User: How can a helical binder cover a surface that mixes exposed leucines and tyrosines with positive charges and open loop backbone? That is the problem at this site on Diflavin flavoprotein A 3.

Target: MDLASALGRIPSGLFILTARRGEETTGMLASWVMQASFEPPCVTVVLGKDRPVTQWFHEGNVQATINILPEDCREMLSHFGKGFAPDEDAFAGVEVLPVDSDAPVLAKALAYLTGTVREGSIDCGDHEVFSIALDGGATLGDTKPYVHLRKNGLSY

Starting minibinder: QSELERLKAELRAENEAVLARVEAAIQEVKAKGSTPANDAVRKEFEDLFDDIIMAYHEIYQHASTIEQLKAMRKVFDEAKAEFEEALEEYRRNQ

Here is the predicted structure of the unmutated complex.
């Protein structure tokens, strides 16, 4: 009980992780993203082991974009949070910016960070940590980022 | 398996319905204007929106058996109940 409440005090953002593997793209709600390096610029993202995107990350050749959501961007949260069938277009009704080789950048993002998923991960148990070597990004808006705090950090 | 998928589909519809209600409550409070009391209620509803969608998303992504789904939905159900209670309190104070 006390551990779970303490974990819930770790603030995090709400992000949409988008990924591209050749002609295939997808997107998912993510929360555990953290800056990891200045040189080279790098972030980590923590993924559950049973996510389809996690399998892509293990198989390699994946471009990823971290879409930083502005506060109050509940529409993107609701859309990507609902889950998608394998043949469902995750971007149906979602405005994306035109990028050729990068994973989709959401027009409603506050900012985005693009890069290549590095090989390997840190096994944390039910989740694992991947790193993304960043090669680009931009700020698209001037509002505050979406911040998330949980009451029980050992569950949702 | 087909029963698990049916239960997940029902939960998806339930999630969509409750999130729409939470969003409507947020917009109603915003329409009343910014005061410390209104902002506190709005923030409470916004936090509940986040709790509900995150609890639902966890079930959708990780529940692979009916037993897991039933166990995991307790968090989702609690978040919904907290919203209903908060909404009732807000309504009483209007």
């Amino acid at each position: 009980m006390d551990l779970a409440s303490a974990l819930g005090r770790i603030p995090s953002g709400l992000f949409i992780l988008t990924a591209r593997r050749g002609e295939e793209t997808t997107g998912m709600l993510a929360s555990w993203v953290m800056q990891a390096s200045f040189e080279p610029p790098c972030v980590t993202v923590v993924l559950g082991k049973d996510r389809p995107v996690t399998q892509w990350f293990h198989e390699g050749n994946v471009q990823a974009t971290i879409n930083i959501l502005p506060e109050d961007c509940r529409e993107m949260l609701s859309h990507f949070g609902k889950g998608f069938a394998p043949d469902e277009d995750a971007f149906a009704g979602v405005e994306v910016l035109p990028v050729d080789s990068d994973a989709p950048v959401l027009a409603k993002a506050l900012a985005y960070l693009t890069g290549t998923v590095r090989e390997g991960s840190i096994d944390c148990g039910d989740h694992e940590v991947f790193s993304i070597a960043l090669d680009g990004g931009a700020t698209l808006g001037d509002t505050k980022p979406y911040v998330h705090l949980r009451k029980n950090g050992l569950s949702y | 398996q087909s029963e698990l998928e049916r239960l997940k589909a029902e939960l998806r519809a339930e999630n969509e319905a409750v999130l729409a209600r939470v969003e409507a409550a947020i917009q109603e409070v915003k329409a009343k204007g910014s005061t410390p009391a209104n902002d506190a209620v709005r923030k409470e509803f916004e936090d509940l929106f986040d709790d509900i969608i995150m609890a639902y998303h966890e079930i959708y992504q990780h529940a692979s058996t009916i037993e897991q789904l039933k166990a995991m939905r307790k968090v989702f159900d609690e978040a919904k109940a907290e919203f209903e209670e908060a909404l009732e309190e807000y309504r009483r104070n209007q």

Expert: It has to bury the oily groups while giving the polar ones partners. Here binder helix 2 lies across target Leu29, Leu77, Gly81 and Tyr156, while helices 1 and 3 add salt bridges. All structures and binding effects discussed here are computed, and none has been tested experimentally.

User: What affinity change is expected from E58H?

Expert: An increase is predicted, so this becomes the working design. On helix 2, Glu58 rests against target Tyr156, whereas histidine also reaches Ser155. Binder His57 and His62 gain contacts with Tyr156 too. A largely neutral ring may suit this end of the target better than a carboxylate.

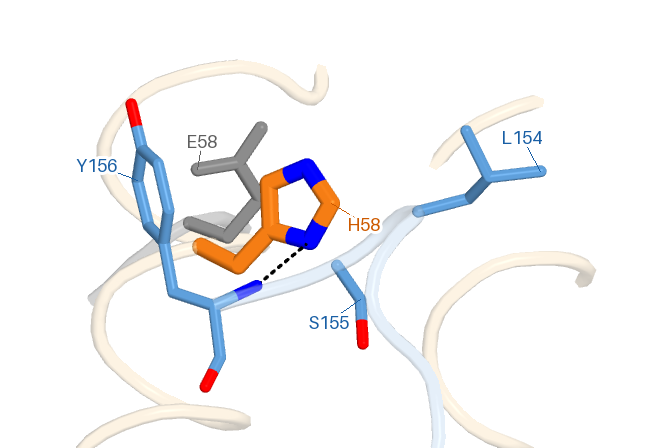
E58H beside target Ser155 and Tyr156, with the old side chain gray, the new one orange and target residues blue. Dashes in these pictures mark polar contacts in a single prediction; a bond that most other predictions lack is treated as absent in the text.

User: Does V75N impair binding?

Expert: No, predicted binding stays about the same. Val75, on helix 3, only grazes target Ser155, and asparagine forms a hydrogen bond to it. That bond may merely replace one to water. The working design keeps valine.

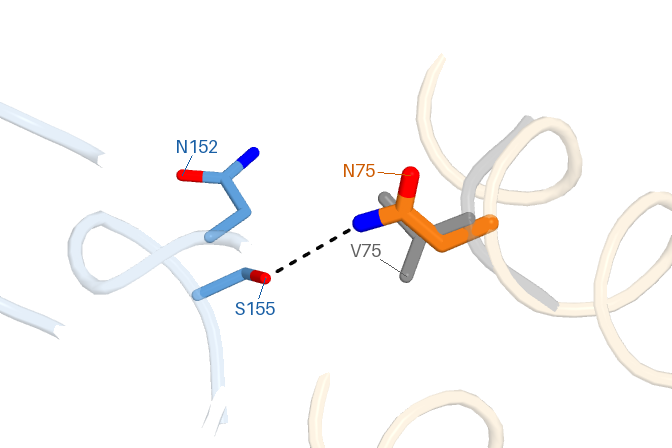
V75N near target Asn152 and Ser155.

User: I'm thinking about R12E. Is it worth it?

Expert: Probably not; binding is predicted to fall. Arg12, on helix 1, forms a salt bridge with target Glu88 and lies against Lys82 despite their like charges. Glutamate loses the bridge and hardly reaches the lysine, and binder Tyr56 loses its hydrogen bond to that lysine's backbone. Arginine stays.

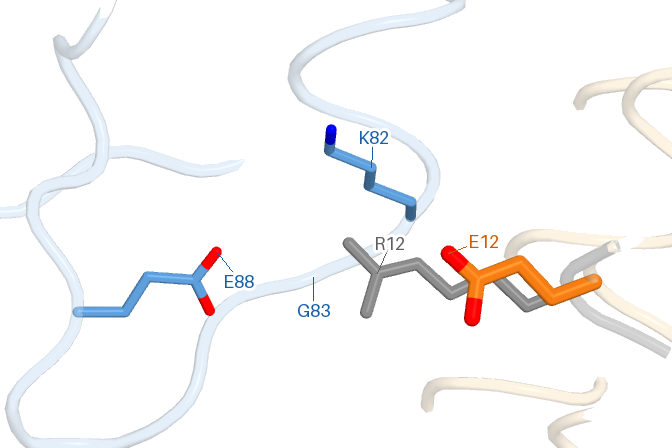
R12E with target Lys82, Gly83 and Glu88.

User: Is binding worse or better with M54N?

Expert: Far worse, by prediction. Met54, in the middle of helix 2, nestles among target Leu14, Leu29, His148 and Tyr156. Asparagine keeps only Tyr156, and is probably too short and polar to fill this largely hydrophobic hollow. The mutation is dropped.

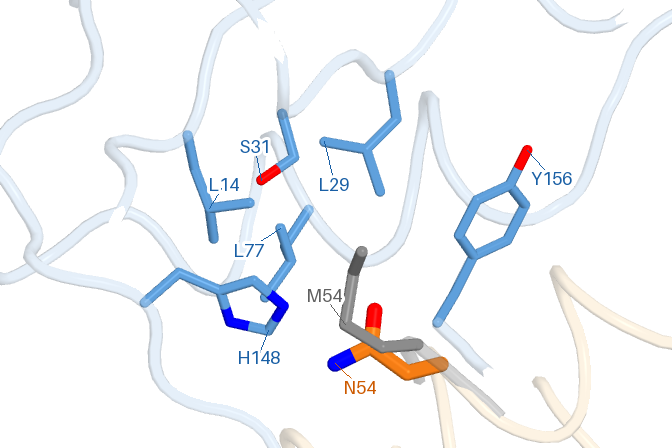
M54N among target Leu14, Leu29, His148 and Tyr156.

User: Which way does binding move, if at all, with L19V/Y56F/H58F?

Expert: Sharply downward in the prediction, which finds no reliable bound arrangement. In the working design, Leu19 on helix 1 brushes target Ser78, Tyr56 on helix 2 hydrogen-bonds to the target Lys82 backbone, and His58 meets target Ser155 and Tyr156. The phenylalanines remove polar groups, which may matter, but no single mutation can be blamed. None is kept.

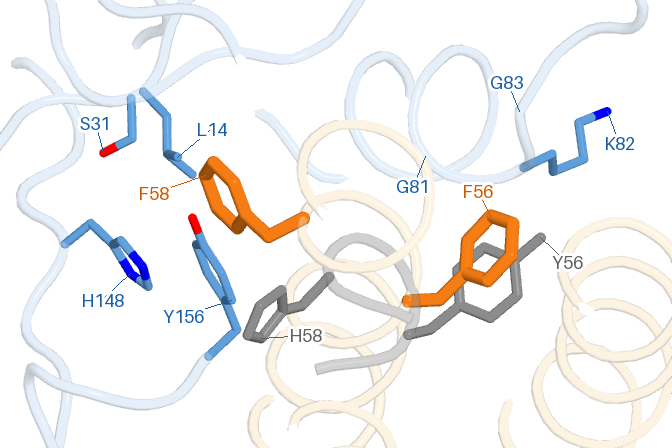
H58F and Y56F with target Gly81, Lys82, His148 and Tyr156.

User: Is binding enhanced by Q61R?

Expert: No, it is predicted to be essentially unaltered. Gln61, late in helix 2, touches and hydrogen-bonds to target Arg51. Arginine loses that bond and brings like charges together, but adds contact with target Tyr156. These effects may cancel, and the working design is unchanged.

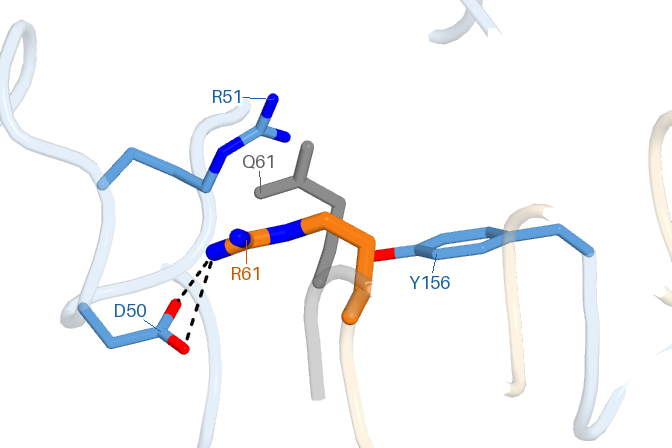
Q61R near target Asp50, Arg51 and Tyr156.

User: What is the expected affinity change for I53L/M54I/Q61M?

Expert: A large decrease is expected. All three lie on helix 2. Leu53 keeps target Leu77 and Gly81 but loses Ser78. Ile54 retains only target Tyr156 from methionine's hollow, and Met61 touches target Arg51 without the hydrogen bond. Binder His57 also loses target Leu29 and Tyr156. Poorer central packing is a plausible cause, though this step cannot separate the mutations. All are discarded.

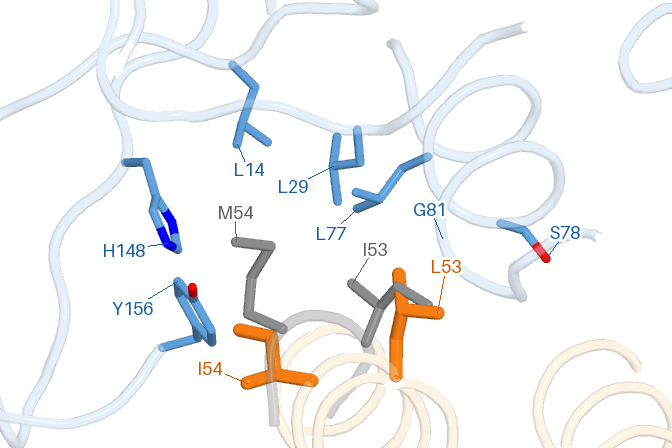
I53L and M54I with target Leu14, Leu29, Leu77, Ser78 and Tyr156.

User: Does F49Y/M54D/H57E impair binding?

Expert: Yes, predicted binding is severely impaired, and no trustworthy complex emerges. These helix 2 mutations add a hydroxyl where Phe49 meets target Arg74 and Leu77, put an acid in methionine's place, and remove the His57 ring that hydrogen-bonds to the target Gly81 backbone. Burying carboxylates is likely to be costly, but each mutation's share is unknown. The set is rejected.

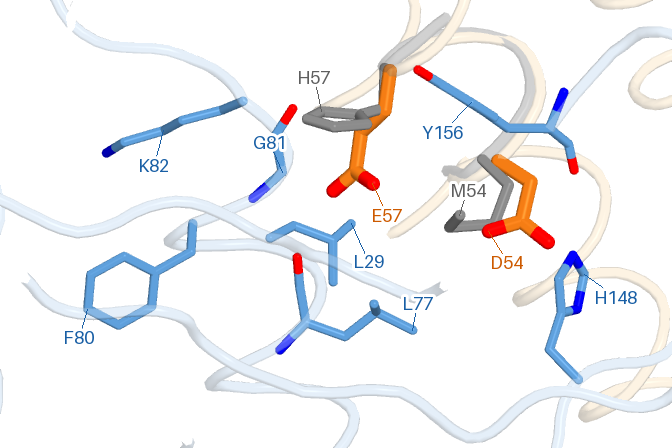
M54D and H57E, laid onto the earlier design's pose, near target Leu29, Gly81, His148 and Tyr156.

User: Would E23D be worth making?

Expert: Probably not, as weaker binding is predicted. Glu23, on helix 1, forms a salt bridge with target Arg74. Aspartate has the same charge but makes no lasting target contact, presumably because it is a methylene shorter. Glutamate remains.

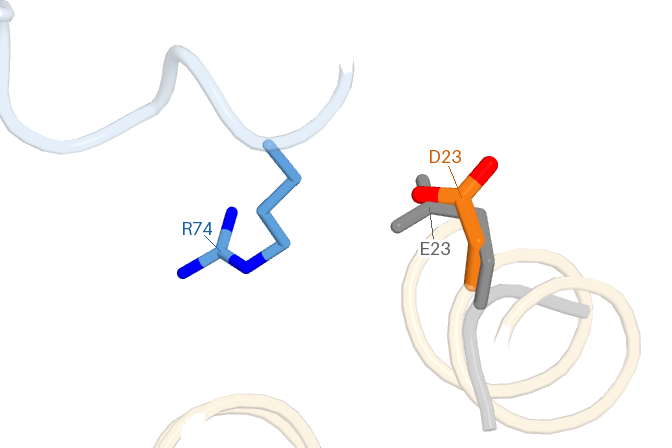
E23D beside target Arg74.

User: Is binding worse or better with R12H?

Expert: Worse in the model, so Arg12 stays. Histidine loses the salt bridge to target Glu88 and only skims Lys82, although binder His58 gains a hydrogen bond to target Ser155. Together with R12E, this suggests that arginine's reach and positive charge outweigh any repulsion from the lysine.

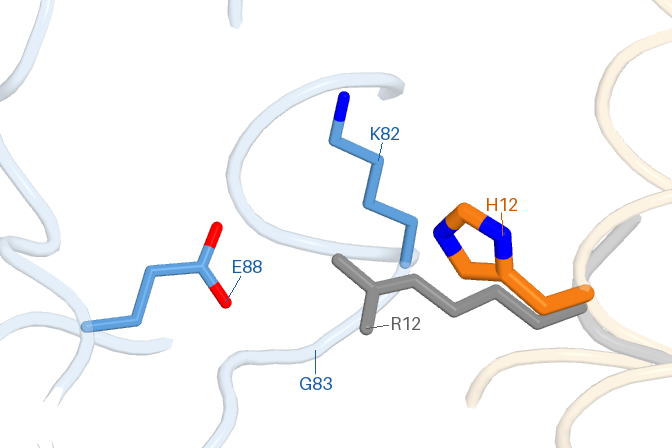
R12H with target Lys82, Gly83 and Glu88.

User: What is the direction of any change with M54I alone?

Expert: Steeply downward, according to the prediction, and the binder can no longer be placed with confidence. Isoleucine is hydrophobic but branches close to the backbone, so the hollow around target Leu14 and Leu29 seems to need methionine's flexible length. This mutation could by itself account for the fall with I53L/M54I/Q61M. Met54 is retained.

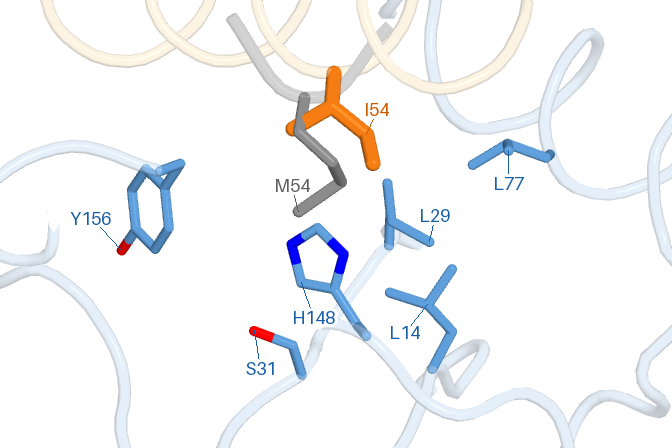
M54I among target Leu14, Leu29, His148 and Tyr156.

User: Does R12E/H57L/H58L enhance binding?

Expert: No, predicted binding is greatly diminished, with no dependable structure to inspect. R12E is already unfavorable alone. The leucines also replace the rings against target Tyr156, and Leu57 cannot supply histidine's hydrogen bond to the target Gly81 backbone. Those losses may add to the harm, and nothing is carried forward.

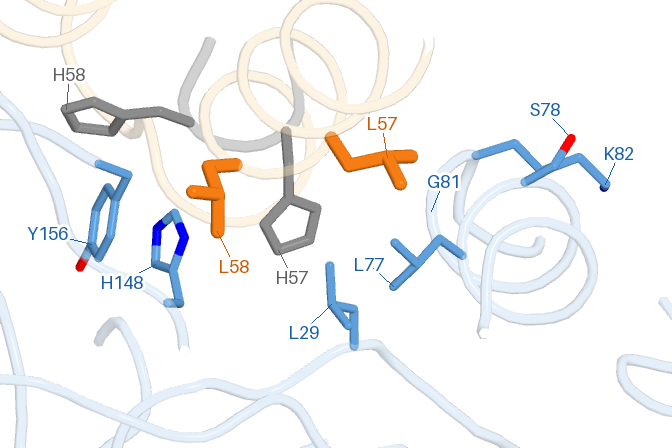
H57L and H58L with target Leu29, Gly81 and Tyr156.

User: What should Q61A do to affinity?

Expert: It is predicted to raise it, and Ala61 joins His58 in the working design. Alanine gives up the hydrogen bond to target Arg51 and only lightly touches that residue and Tyr156. Elsewhere, binder Arg12 gains a hydrogen bond to the target Gly83 backbone, and binder Phe49 reaches target Ser78. The local contacts do not explain the gain; perhaps a small side chain lets the helix settle better.

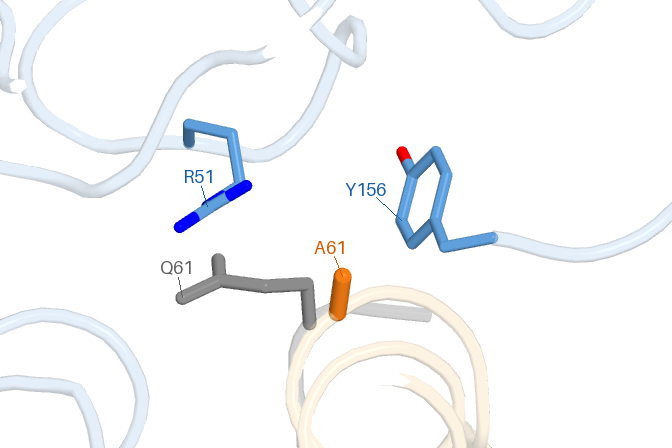
Q61A near target Arg51 and Tyr156.

User: With Ala61 in place, does V75N impair binding?

Expert: No, modelled binding is left intact. Val75 now has no consistent target contact, and asparagine just brushes target Ser155. With no clear benefit in either background, the mutation is left out.

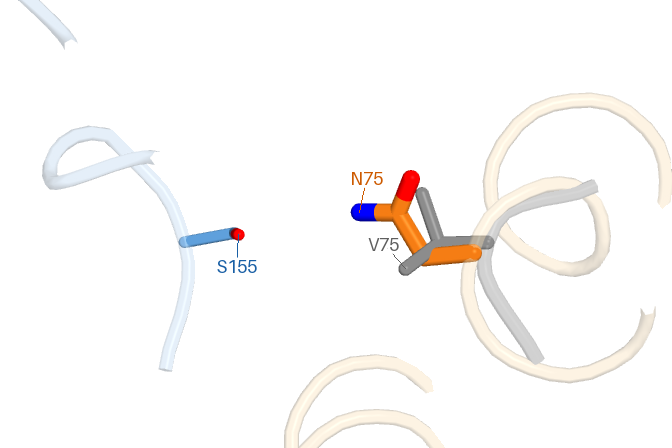
V75N beside target Ser155.

User: What about going back with H58E? Is that worth it?

Expert: Probably not; a large fall in binding is predicted. His58 now lies against target Ser155 and Tyr156 and hydrogen-bonds to the latter's backbone. Glutamate keeps only the Tyr156 packing. Binder Phe49 and Ile53 also lose target Ser78, and binder His57 no longer presses on target Gly81. This agrees with the first step and suggests that His58, which stays, helps seat the whole helix.

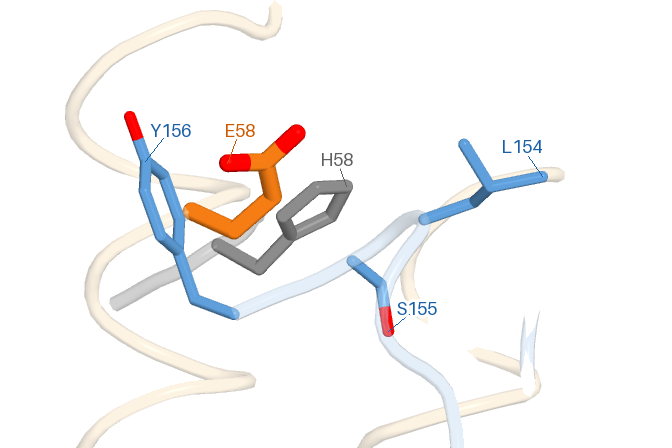
H58E with target Leu154, Ser155 and Tyr156.

User: Is binding worse or better with D50T/I53V/H62M?

Expert: Better, by prediction, and all three helix 2 mutations enter the working design. Thr50 keeps aspartate's packing and hydrogen bond with target Tyr146 and adds Leu77. The smaller Val53 holds target Leu77 but gives up Ser78 and Gly81. Met62 loses histidine's hydrogen bond to target Tyr156, yet still lies against it and extends to Asp126 and His127.

Binder Asp47 and His58 gain hydrogen bonds to target Tyr146 and Ser155 respectively, and binder Val75 now meets Ser155, while binder Arg12 loses its bridge to target Glu88. Broader nonpolar contact may explain the gain, but the credit belongs to the set.

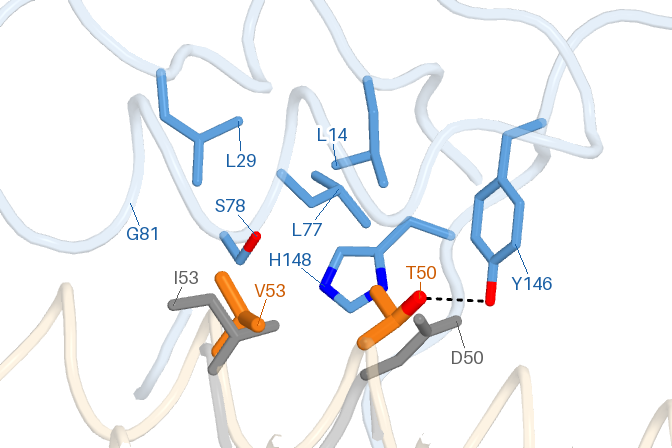
I53V and D50T with target Leu77, Ser78, Gly81 and Tyr146.

User: Which design is best overall?

Expert: The one carrying D50T/I53V/E58H/Q61A/H62M. It is predicted to bind far better than the starting design, with a confidently modelled interface.

Its sequence: QSELERLKAELRAENEAVLARVEAAIQEVKAKGSTPANDAVRKEFEDLFTDIVMAYHHIYAMASTIEQLKAMRKVFDEAKAEFEEALEEYRRNQ

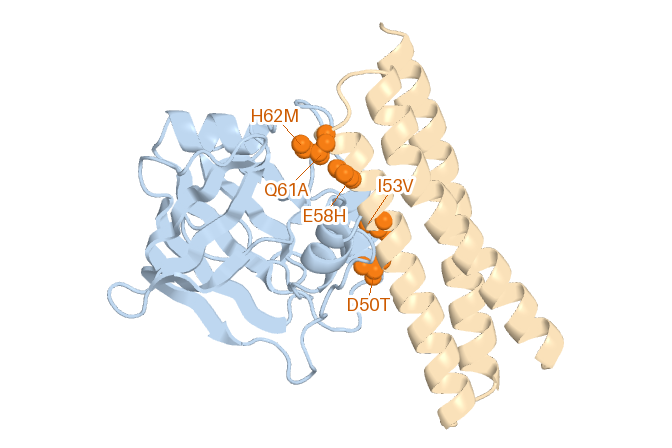
The whole final complex, with the target pale blue, the binder pale orange and side chains that differ from the start as orange spheres.

User: So what does this target want from a binder?

Expert: The predictions favor an interface carried by helix 2, with a long, flexible, nonpolar Met54 reaching target Leu14, Leu29, His148 and Tyr156. They prefer histidine to glutamate at binder position 58, and a small alanine to glutamine at 61. Thr50, Val53 and Met62 are favored as a group. Binder Tyr56 and His57 supply rings that both pack and hydrogen-bond to target backbone, though neither is varied alone.

On helix 1, the predictions favor long charged side chains: Glu23 to reach target Arg74, and Arg12 beside target Lys82, even though its salt bridge is absent from the final model. They argue against short, polar or beta-branched replacements at binder position 54, an acid at 58, a shorter acid at 23, and glutamate or histidine at 12. An extra hydrogen bond at the rim, as Asn75 shows, need not improve predicted binding.